Interviewer: What is the starting design, and how does it sit on its target?

The target, a response regulatory domain-containing protein from Alphaproteobacteria: MTSSESPDLSNEDAPKAGPTPIADPLIGARVLIVEDDPFIALALEETLLDFGMLIVGVGRSISQAKILAQNAIFDIAVLDVNLGHETIDSVADLVADRNLPFVFTTGHGRAGLPEAHRDRAIVEKPFYVEEILRTLREELIKVS

The starting binder: SIFERIREFIREKLPGRMPEEDIDKVLEALDEIEEEVGDDDDDESFREFFQKIMFKVSEKYKELFW

Modelled complex:
């Protein structure tokens, strides 16, 4: 057993490997979806799967979403502000406490966002495929 | 047609996620949406159109049950 074989003297190593064929941060990323509308959830699931994400769960109520936010292993969450008459605040707090990124989907801009999370990324409903993908990519890149 | 692709997708994906009687109502809503929107889909990808139609189904479903 030698203990002297890793001379880590430089501040940064610069990799000189050739180009990586896949650089999309969505591919392989694990997403938690919180959405109670089954049609919007289906559209989200199919879009995100089609672009290489892994769906770890879909919470359709605050109680389901809290269980998933606490226990699932994910890289990013999509949180619907308009989850019936329940507020998304506690779920957003749980995800933030784990230092994981998330985006809100909303029907009326930032007005419905939890106060503690008013500066988070949003996607307005109805949203286009390109819009949700771009927003998720941006958030994943920020934390990489 | 693009609506036939959407119907196939609905029939494949929704069983087990909701009762069959609700799936029948979804298919009826798709018929109404097809009449409102028309068959022309040359300028959109299937994924974009599917997502747009799912938002329209959501609206009709809420009108019927809320």
């Amino acid at each position: 057993m030698t203990s002297s074989e890793s001379p880590d003297l430089s501040n940064e190593d610069a990799p000189k490997a050739g180009p990586t064929p896949i650089a999309d941060p969505l591919i392989g990323a694990r997403v938690l979806i919180v959405e109670d509308d089954p049609f919007i959830a289906l559209a989200l699931e199919e879009t995100l799967l089609d672009f290489g994400m892994l769906i770890v769960g879909v919470g359709r109520s605050i109680s389901q979403a809290k269980i998933l936010a606490q226990n699932a292993i994910f890289d990013i969450a999509v949180l619907d502000v308009n989850l019936g008459h329940e507020t998304i605040d506690s779920v957003a707090d749980l995800v933030a406490d784990r230092n994981l990124p998330f985006v809100f989907t909303t029907g009326h801009g930032r007005a419905g966002l939890p106060e503690a999370h008013r500066d988070r990324a949003i996607v307005e409903k109805p949203f286009y495929v390109e819009e949700i993908l771009r927003t998720l990519r941006e958030e994943l890149i920020k934390v990489s | 047609s693009i609506f036939e692709r959407i119907r196939e997708f609905i029939r494949e994906k929704l069983p087990g996620r909701m009762p069959e009687e609700d799936i029948d109502k979804v298919l009826e809503a798709l018929d109404e949406i097809e009449e409102e929107v028309g068959d022309d889909d040359d300028d959109e990808s299937f994924r974009e159109f599917f997502q747009k139609i799912m938002f329209k189904v959501s609206e009709k479903y809420k009108e019927l049950f809320w």

Designer: It is a 66-residue minibinder with three helices. Helix 1 lies against target Leu42, Glu45 and Glu46, while helix 3 runs from target Asp50 and Val129 to Asp37. Several binder side chains surround target Phe39. Nothing here has been made or tested; all structures and binding effects are predictions.

Interviewer: Judge the first round, R17Y, R47W, V57I and Y61F: does binding drop?

Designer: No, it is predicted to climb, and this becomes the template, the best design so far. Binder Arg17 offered a salt bridge to target Glu45; Tyr17 hydrogen-bonds there and to Arg60, and lies against Pro38, Ala41 and Leu42. Binder Trp47 replaces a salt bridge to target Asp50 with a hydrogen bond. Binder positions 57 and 61 stay on target Phe39. Broader aromatic contact may help, but no substitution can be credited alone.

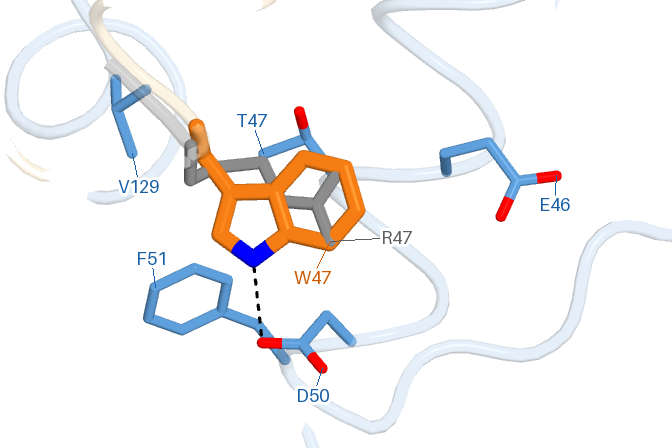
R47W beside target Glu46, Thr47 and Asp50, with the old side chain gray, the new one orange and the target's residues blue. Throughout, dashed lines are the polar contacts of just the one model drawn; the description keeps to bonds found in a majority of the models.

Interviewer: What happens to affinity when Q51V is introduced?

Designer: Predicted affinity rises, making this the template. Binder Gln51 hydrogen-bonded to target Thr47 and touched Val129. Valine gives up that bond but meets both Phe127 and Val129, so this patch seems to prefer a nonpolar partner.

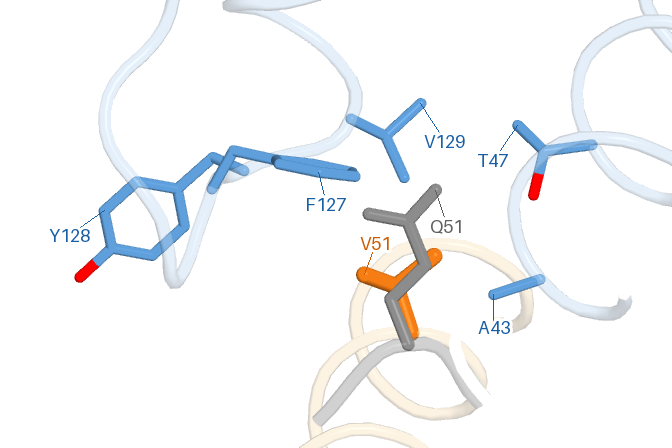
Q51V near target Thr47, Phe127 and Val129.

Interviewer: What would you expect from L14Y?

Designer: Expect much weaker binding. Binder Leu14 nestles against target Pro38, Phe39 and Leu42. Tyrosine keeps all three and adds a hydrogen bond to the Pro38 backbone, so the contacts don't explain the loss. The ring may fit less comfortably.

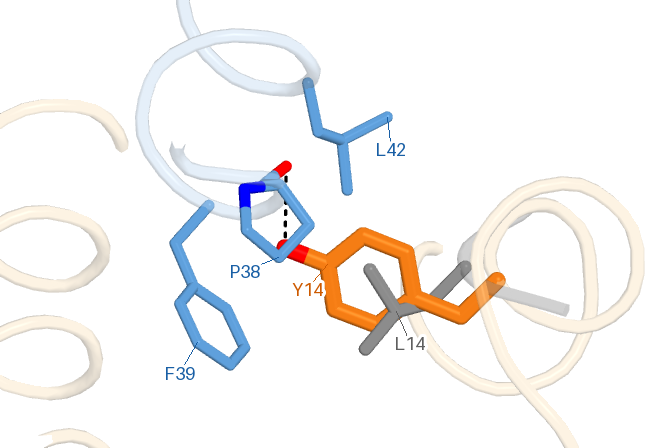
L14Y with target Pro38, Phe39 and Leu42, the old binder laid onto the new pose.

Interviewer: Judge I10F with G16N: does binding drop?

Designer: Yes, in the prediction. Neither binder position had a steady contact. Now Phe10 reaches target Phe39 and Leu42, and the Asn16 backbone bonds to target Arg60. But binder Leu14 loses target Pro38 and Leu42, perhaps displaced by the new ring.

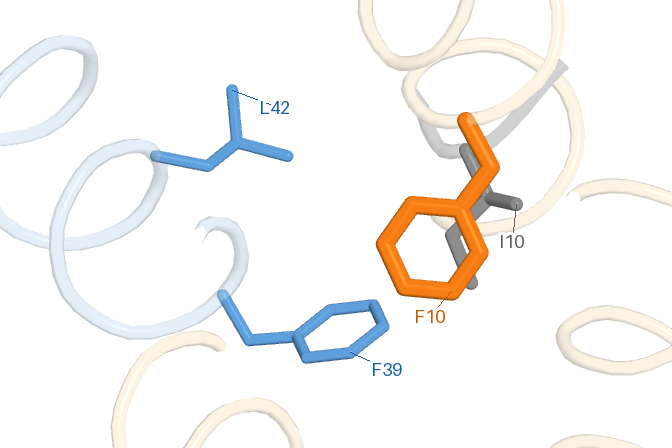
I10F beside target Phe39 and Leu42.

Interviewer: What happens to affinity with K13P, E48Y, F55M and F65I?

Designer: Computed affinity falls sharply. Binder Pro13 loses target Glu46, and proline tends to disrupt helices. Tyr48 lacks glutamate's hydrogen bonds to the backbone of target Val129 and Glu130, Met55 loses target Ile40, and binder position 65 still has no steady contact. The blame cannot be divided.

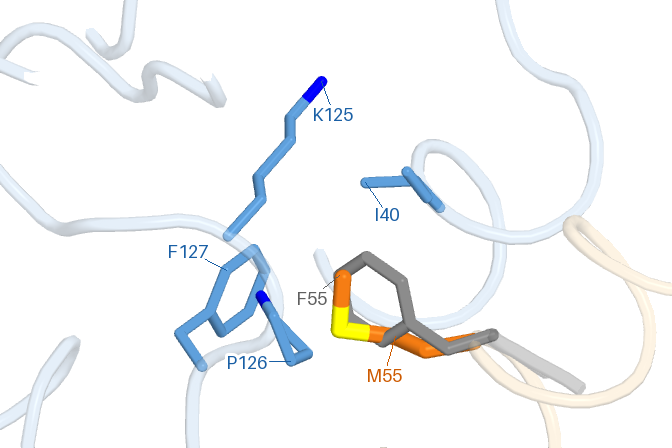
F55M among target Ile40, Lys125, Pro126 and Phe127.

Interviewer: What would you expect from I10F with M54L?

Designer: Expect weaker binding, likely. Binder Phe10 and Leu54 both gain target Leu42, yet binder Leu14 and Tyr17 let go of it, and Leu14 also loses target Pro38. The new contacts seem to come at the expense of established ones.

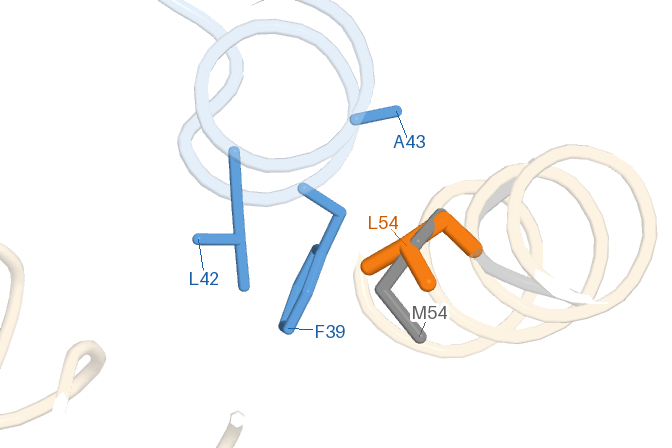
M54L, in the variant with I10F, near target Phe39, Leu42 and Ala43.

Interviewer: Judge M54L alone: does binding drop?

Designer: No, it holds steady in the model, so the template stays. Leucine covers target Phe39 and Ala43 as methionine did. That points to I10F as the liability in the previous round.

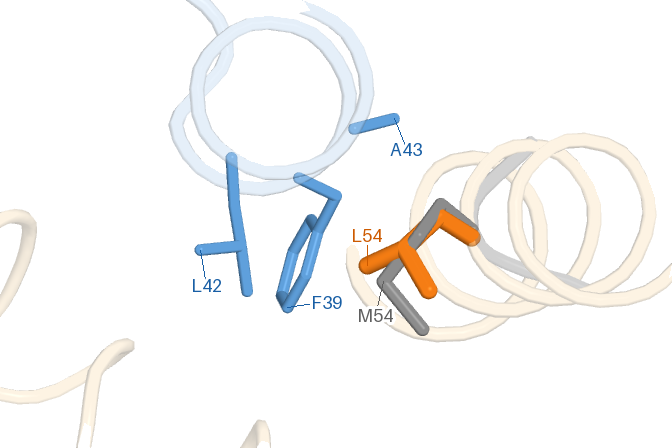
M54L alone, near target Phe39, Leu42 and Ala43.

Interviewer: What happens to affinity with K13M, M18F, E48R and F61I?

Designer: It is predicted to fall steeply. Binder Arg48 forms a salt bridge with target Glu130 but loses the backbone hydrogen bonds. Met13 drops target Glu46, Phe18 gains target Pro38, and Ile61 stays on target Phe39. Meanwhile binder Leu14 loses target Pro38 and Leu42. The favorable charge pair does not rescue this combination.

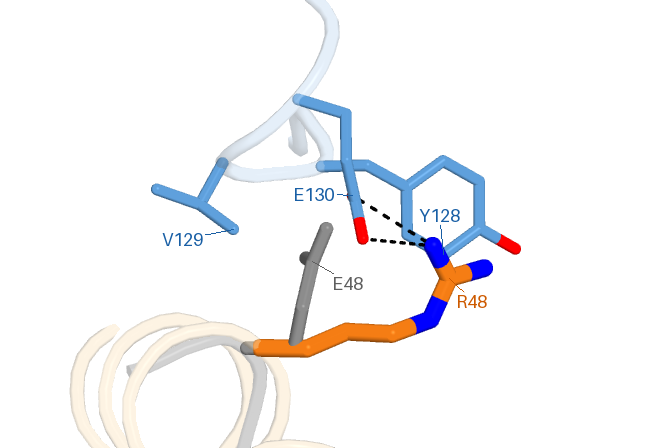
E48R beside target Tyr128, Val129 and Glu130.

Interviewer: What would you expect from V26Y?

Designer: Expect far weaker binding. Valine and tyrosine both touch target Phe39 from binder helix 2, so the contacts offer no explanation. Possibly there is too little room for a second ring.

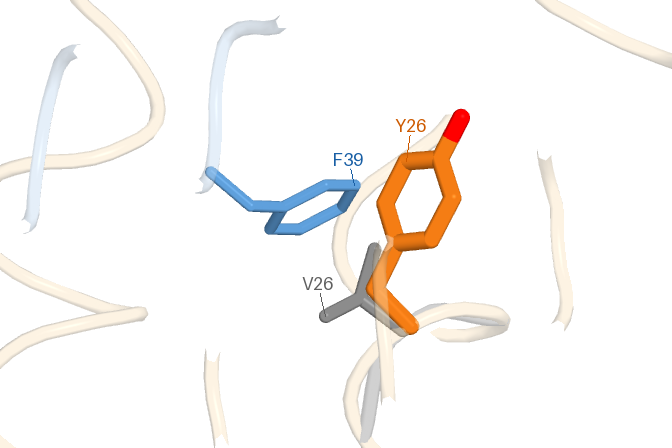
V26Y against target Phe39.

Interviewer: Judge L14I with E48L: does binding drop?

Designer: Yes, modelled binding drops. Binder Ile14, branched closer to the backbone than leucine, keeps target Phe39 but loses Pro38 and Leu42. Leu48 still touches target Tyr128 and Val129, but its side chain cannot hydrogen-bond. Either loss could matter.

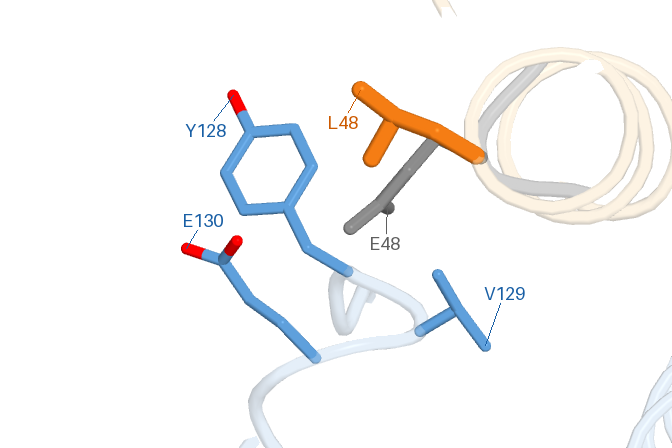
E48L, in the variant with L14I, near target Tyr128, Val129 and Glu130.

Interviewer: What happens to affinity with L14E, V26N, F50G and S58P?

Designer: Predicted affinity plunges, and the binder cannot be placed reliably. Three nonpolar side chains that covered target Pro38, Phe39, Leu42 and Ala43 are gone, as is the serine that bonded to target Asp37. Glycine and proline may also destabilize binder helix 3.

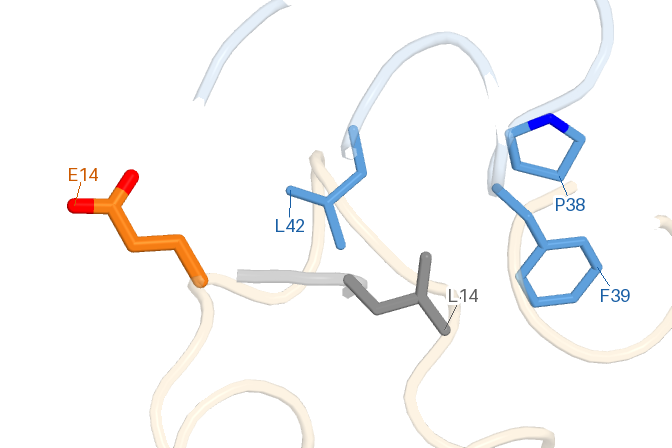
L14E near target Pro38, Phe39 and Leu42, the variant laid onto the earlier design's pose.

Interviewer: What would you expect from L14T, Y17K, E48I and F55M?

Designer: Expect a large loss of binding. Binder Thr14 only grazes target Leu42, and Lys17 trades tyrosine's broad footprint for a salt bridge to target Glu45. Ile48 loses the backbone bonds and Met55 loses target Lys125. Thinner packing along helix 1 is a plausible contributor.

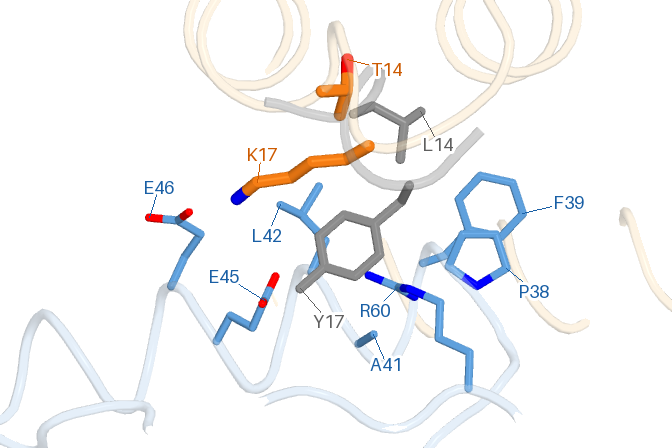
Y17K and L14T near target Pro38, Leu42, Glu45 and Arg60.

Interviewer: Judge V51L: does binding drop?

Designer: No, it is predicted to hold steady, and valine stays. Leucine keeps target Phe127 and Val129 and adds Tyr128 to no clear benefit. Either aliphatic side chain seems to serve.

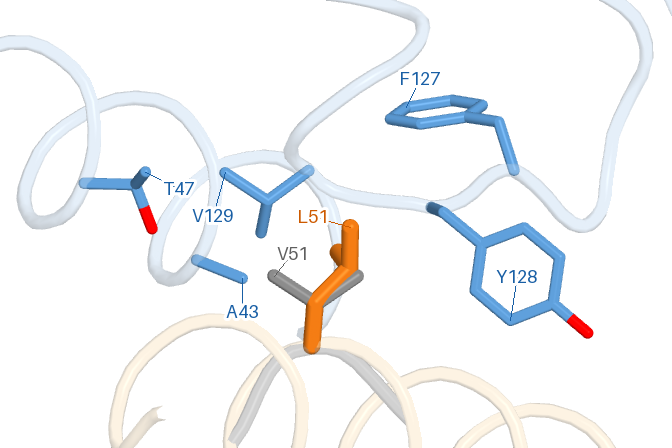
V51L beside target Phe127, Tyr128 and Val129.

Interviewer: What happens to affinity with E48N and I57V?

Designer: Computed affinity is about the same, leaving the template unchanged. Binder Asn48 keeps the hydrogen bond to the backbone of target Val129 and bonds to Glu130, while Val57 still meets target Phe39. Hydrogen bonding may matter more than charge at binder position 48.

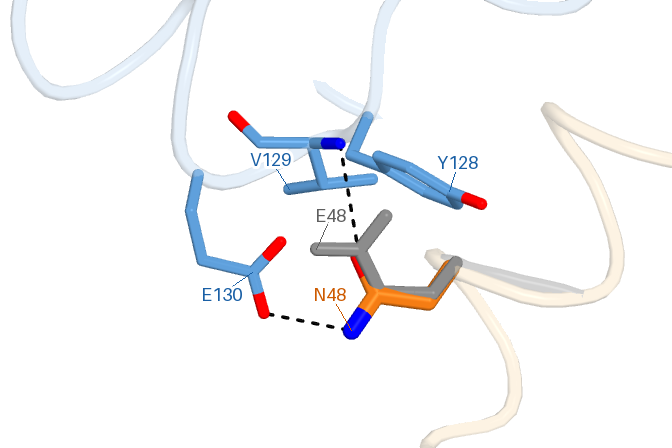
E48N beside target Tyr128, Val129 and Glu130.

Interviewer: What would you expect from K13I, L14Q, F50P and M54N?

Designer: Expect much weaker binding, with no trustworthy model of the complex. Binder Lys13, Leu14 and Phe50 all lay against target Leu42, and Met54 against target Phe39 and Ala43. Polar replacements probably suit that greasy surface poorly, and proline may distort helix 3.

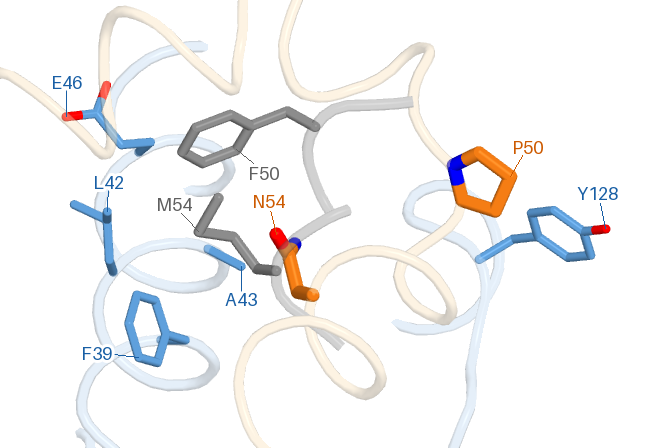
M54N and F50P near target Phe39, Leu42 and Ala43.

Interviewer: Judge E48L with S58Y: does binding drop?

Designer: Yes, heavily, in the prediction. Binder Leu48 again lacks the backbone bonds. Tyr58 rests on target Asp37, Phe39 and Ile40 but loses serine's hydrogen bond to Asp37. Both ends of this stretch of helix give up polar anchors, which may explain it.

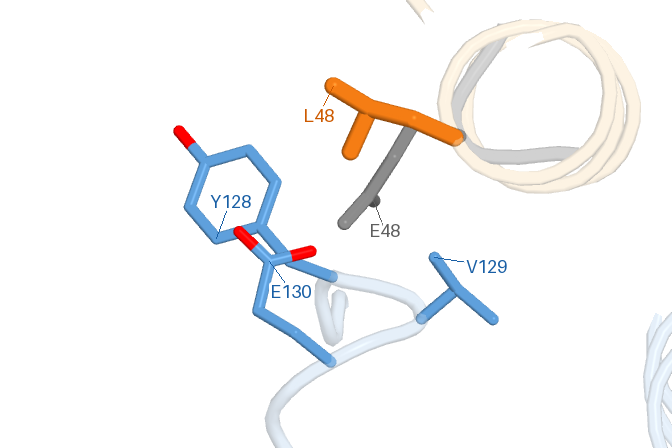
E48L, in the variant with S58Y, near target Tyr128, Val129 and Glu130.

Interviewer: What happens to affinity with L14H and E48M?

Designer: It is predicted to fall a long way. Binder His14 holds none of leucine's contacts steadily, and Met48 touches target Val129 and Glu130 without hydrogen-bonding. Both changes could contribute.

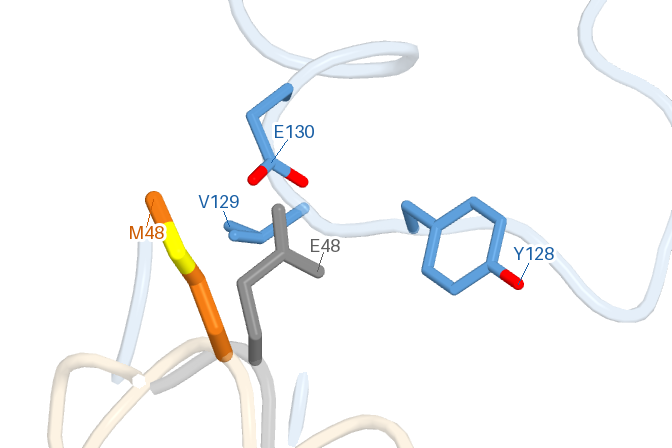
E48M beside target Tyr128, Val129 and Glu130.

Interviewer: What would you expect from K13Q, M18G, F50L and F61Q?

Designer: Expect far weaker binding. Binder Gln13 loses target Glu46, Gly18 leaves target Phe39, and Leu50 no longer holds target Leu42 or Ala43. Gln61 still meets target Phe39, but with a polar group. Together they probably leave the hydrophobic patch poorly covered.

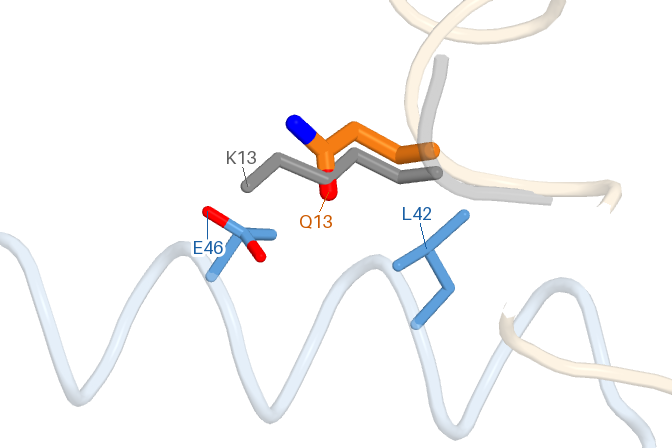
K13Q beside target Leu42 and Glu46.

Interviewer: Judge F9I with A29L: does binding drop?

Designer: No, predicted binding climbs, and this becomes the template. Binder Phe9 lay against target Glu46, whereas Ile9 meets target Leu42, a more natural partner for a nonpolar side chain. Binder position 29 has no steady target contact before or after, though leucine might firm up the fold. Their effects cannot be separated.

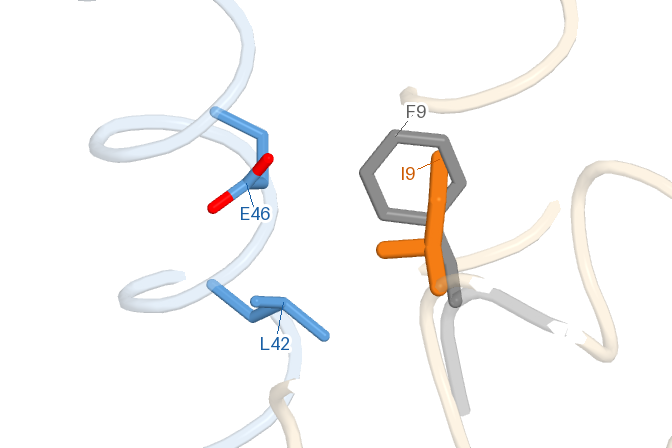
F9I beside target Leu42 and Glu46.

Interviewer: Which design comes out best overall?

Designer: That last one, carrying F9I, R17Y, A29L, R47W, Q51V, V57I and Y61F. It is predicted to bind far better than the start, with a confidently modelled interface.

Its sequence: SIFERIREIIREKLPGYMPEEDIDKVLELLDEIEEEVGDDDDDESFWEFFVKIMFKISEKFKELFW

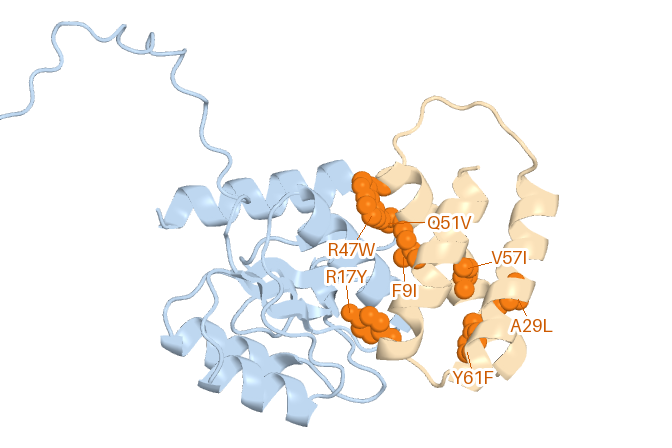
The final complex, target pale blue and binder pale orange, with side chains that differ from the start as orange spheres.

Interviewer: What does this target want from a binder?

Designer: The predictions favor close nonpolar cover of target Pro38, Phe39, Leu42 and Ala43. On the binder, that means Leu14, a compact Val26, Phe50, and methionine or leucine at 54, with Ile9, Met18, Ile57 and Phe61 around them. Near target Phe127, they favor valine or leucine at binder position 51, alongside Phe55.

At the edges, the favored designs pair packing with hydrogen bonds: binder Tyr17 to target Glu45, Trp47 to target Asp50, Ser58 to target Asp37, and glutamate or asparagine at 48 to the backbone of target Val129. Many of these preferences rest on combined substitutions, so they are less certain individually.

The predictions argue against large rings at binder positions 10, 14 and 26, polar residues on the hydrophobic patch, proline in the helices, and giving up the hydrogen bonds at 48 and 58.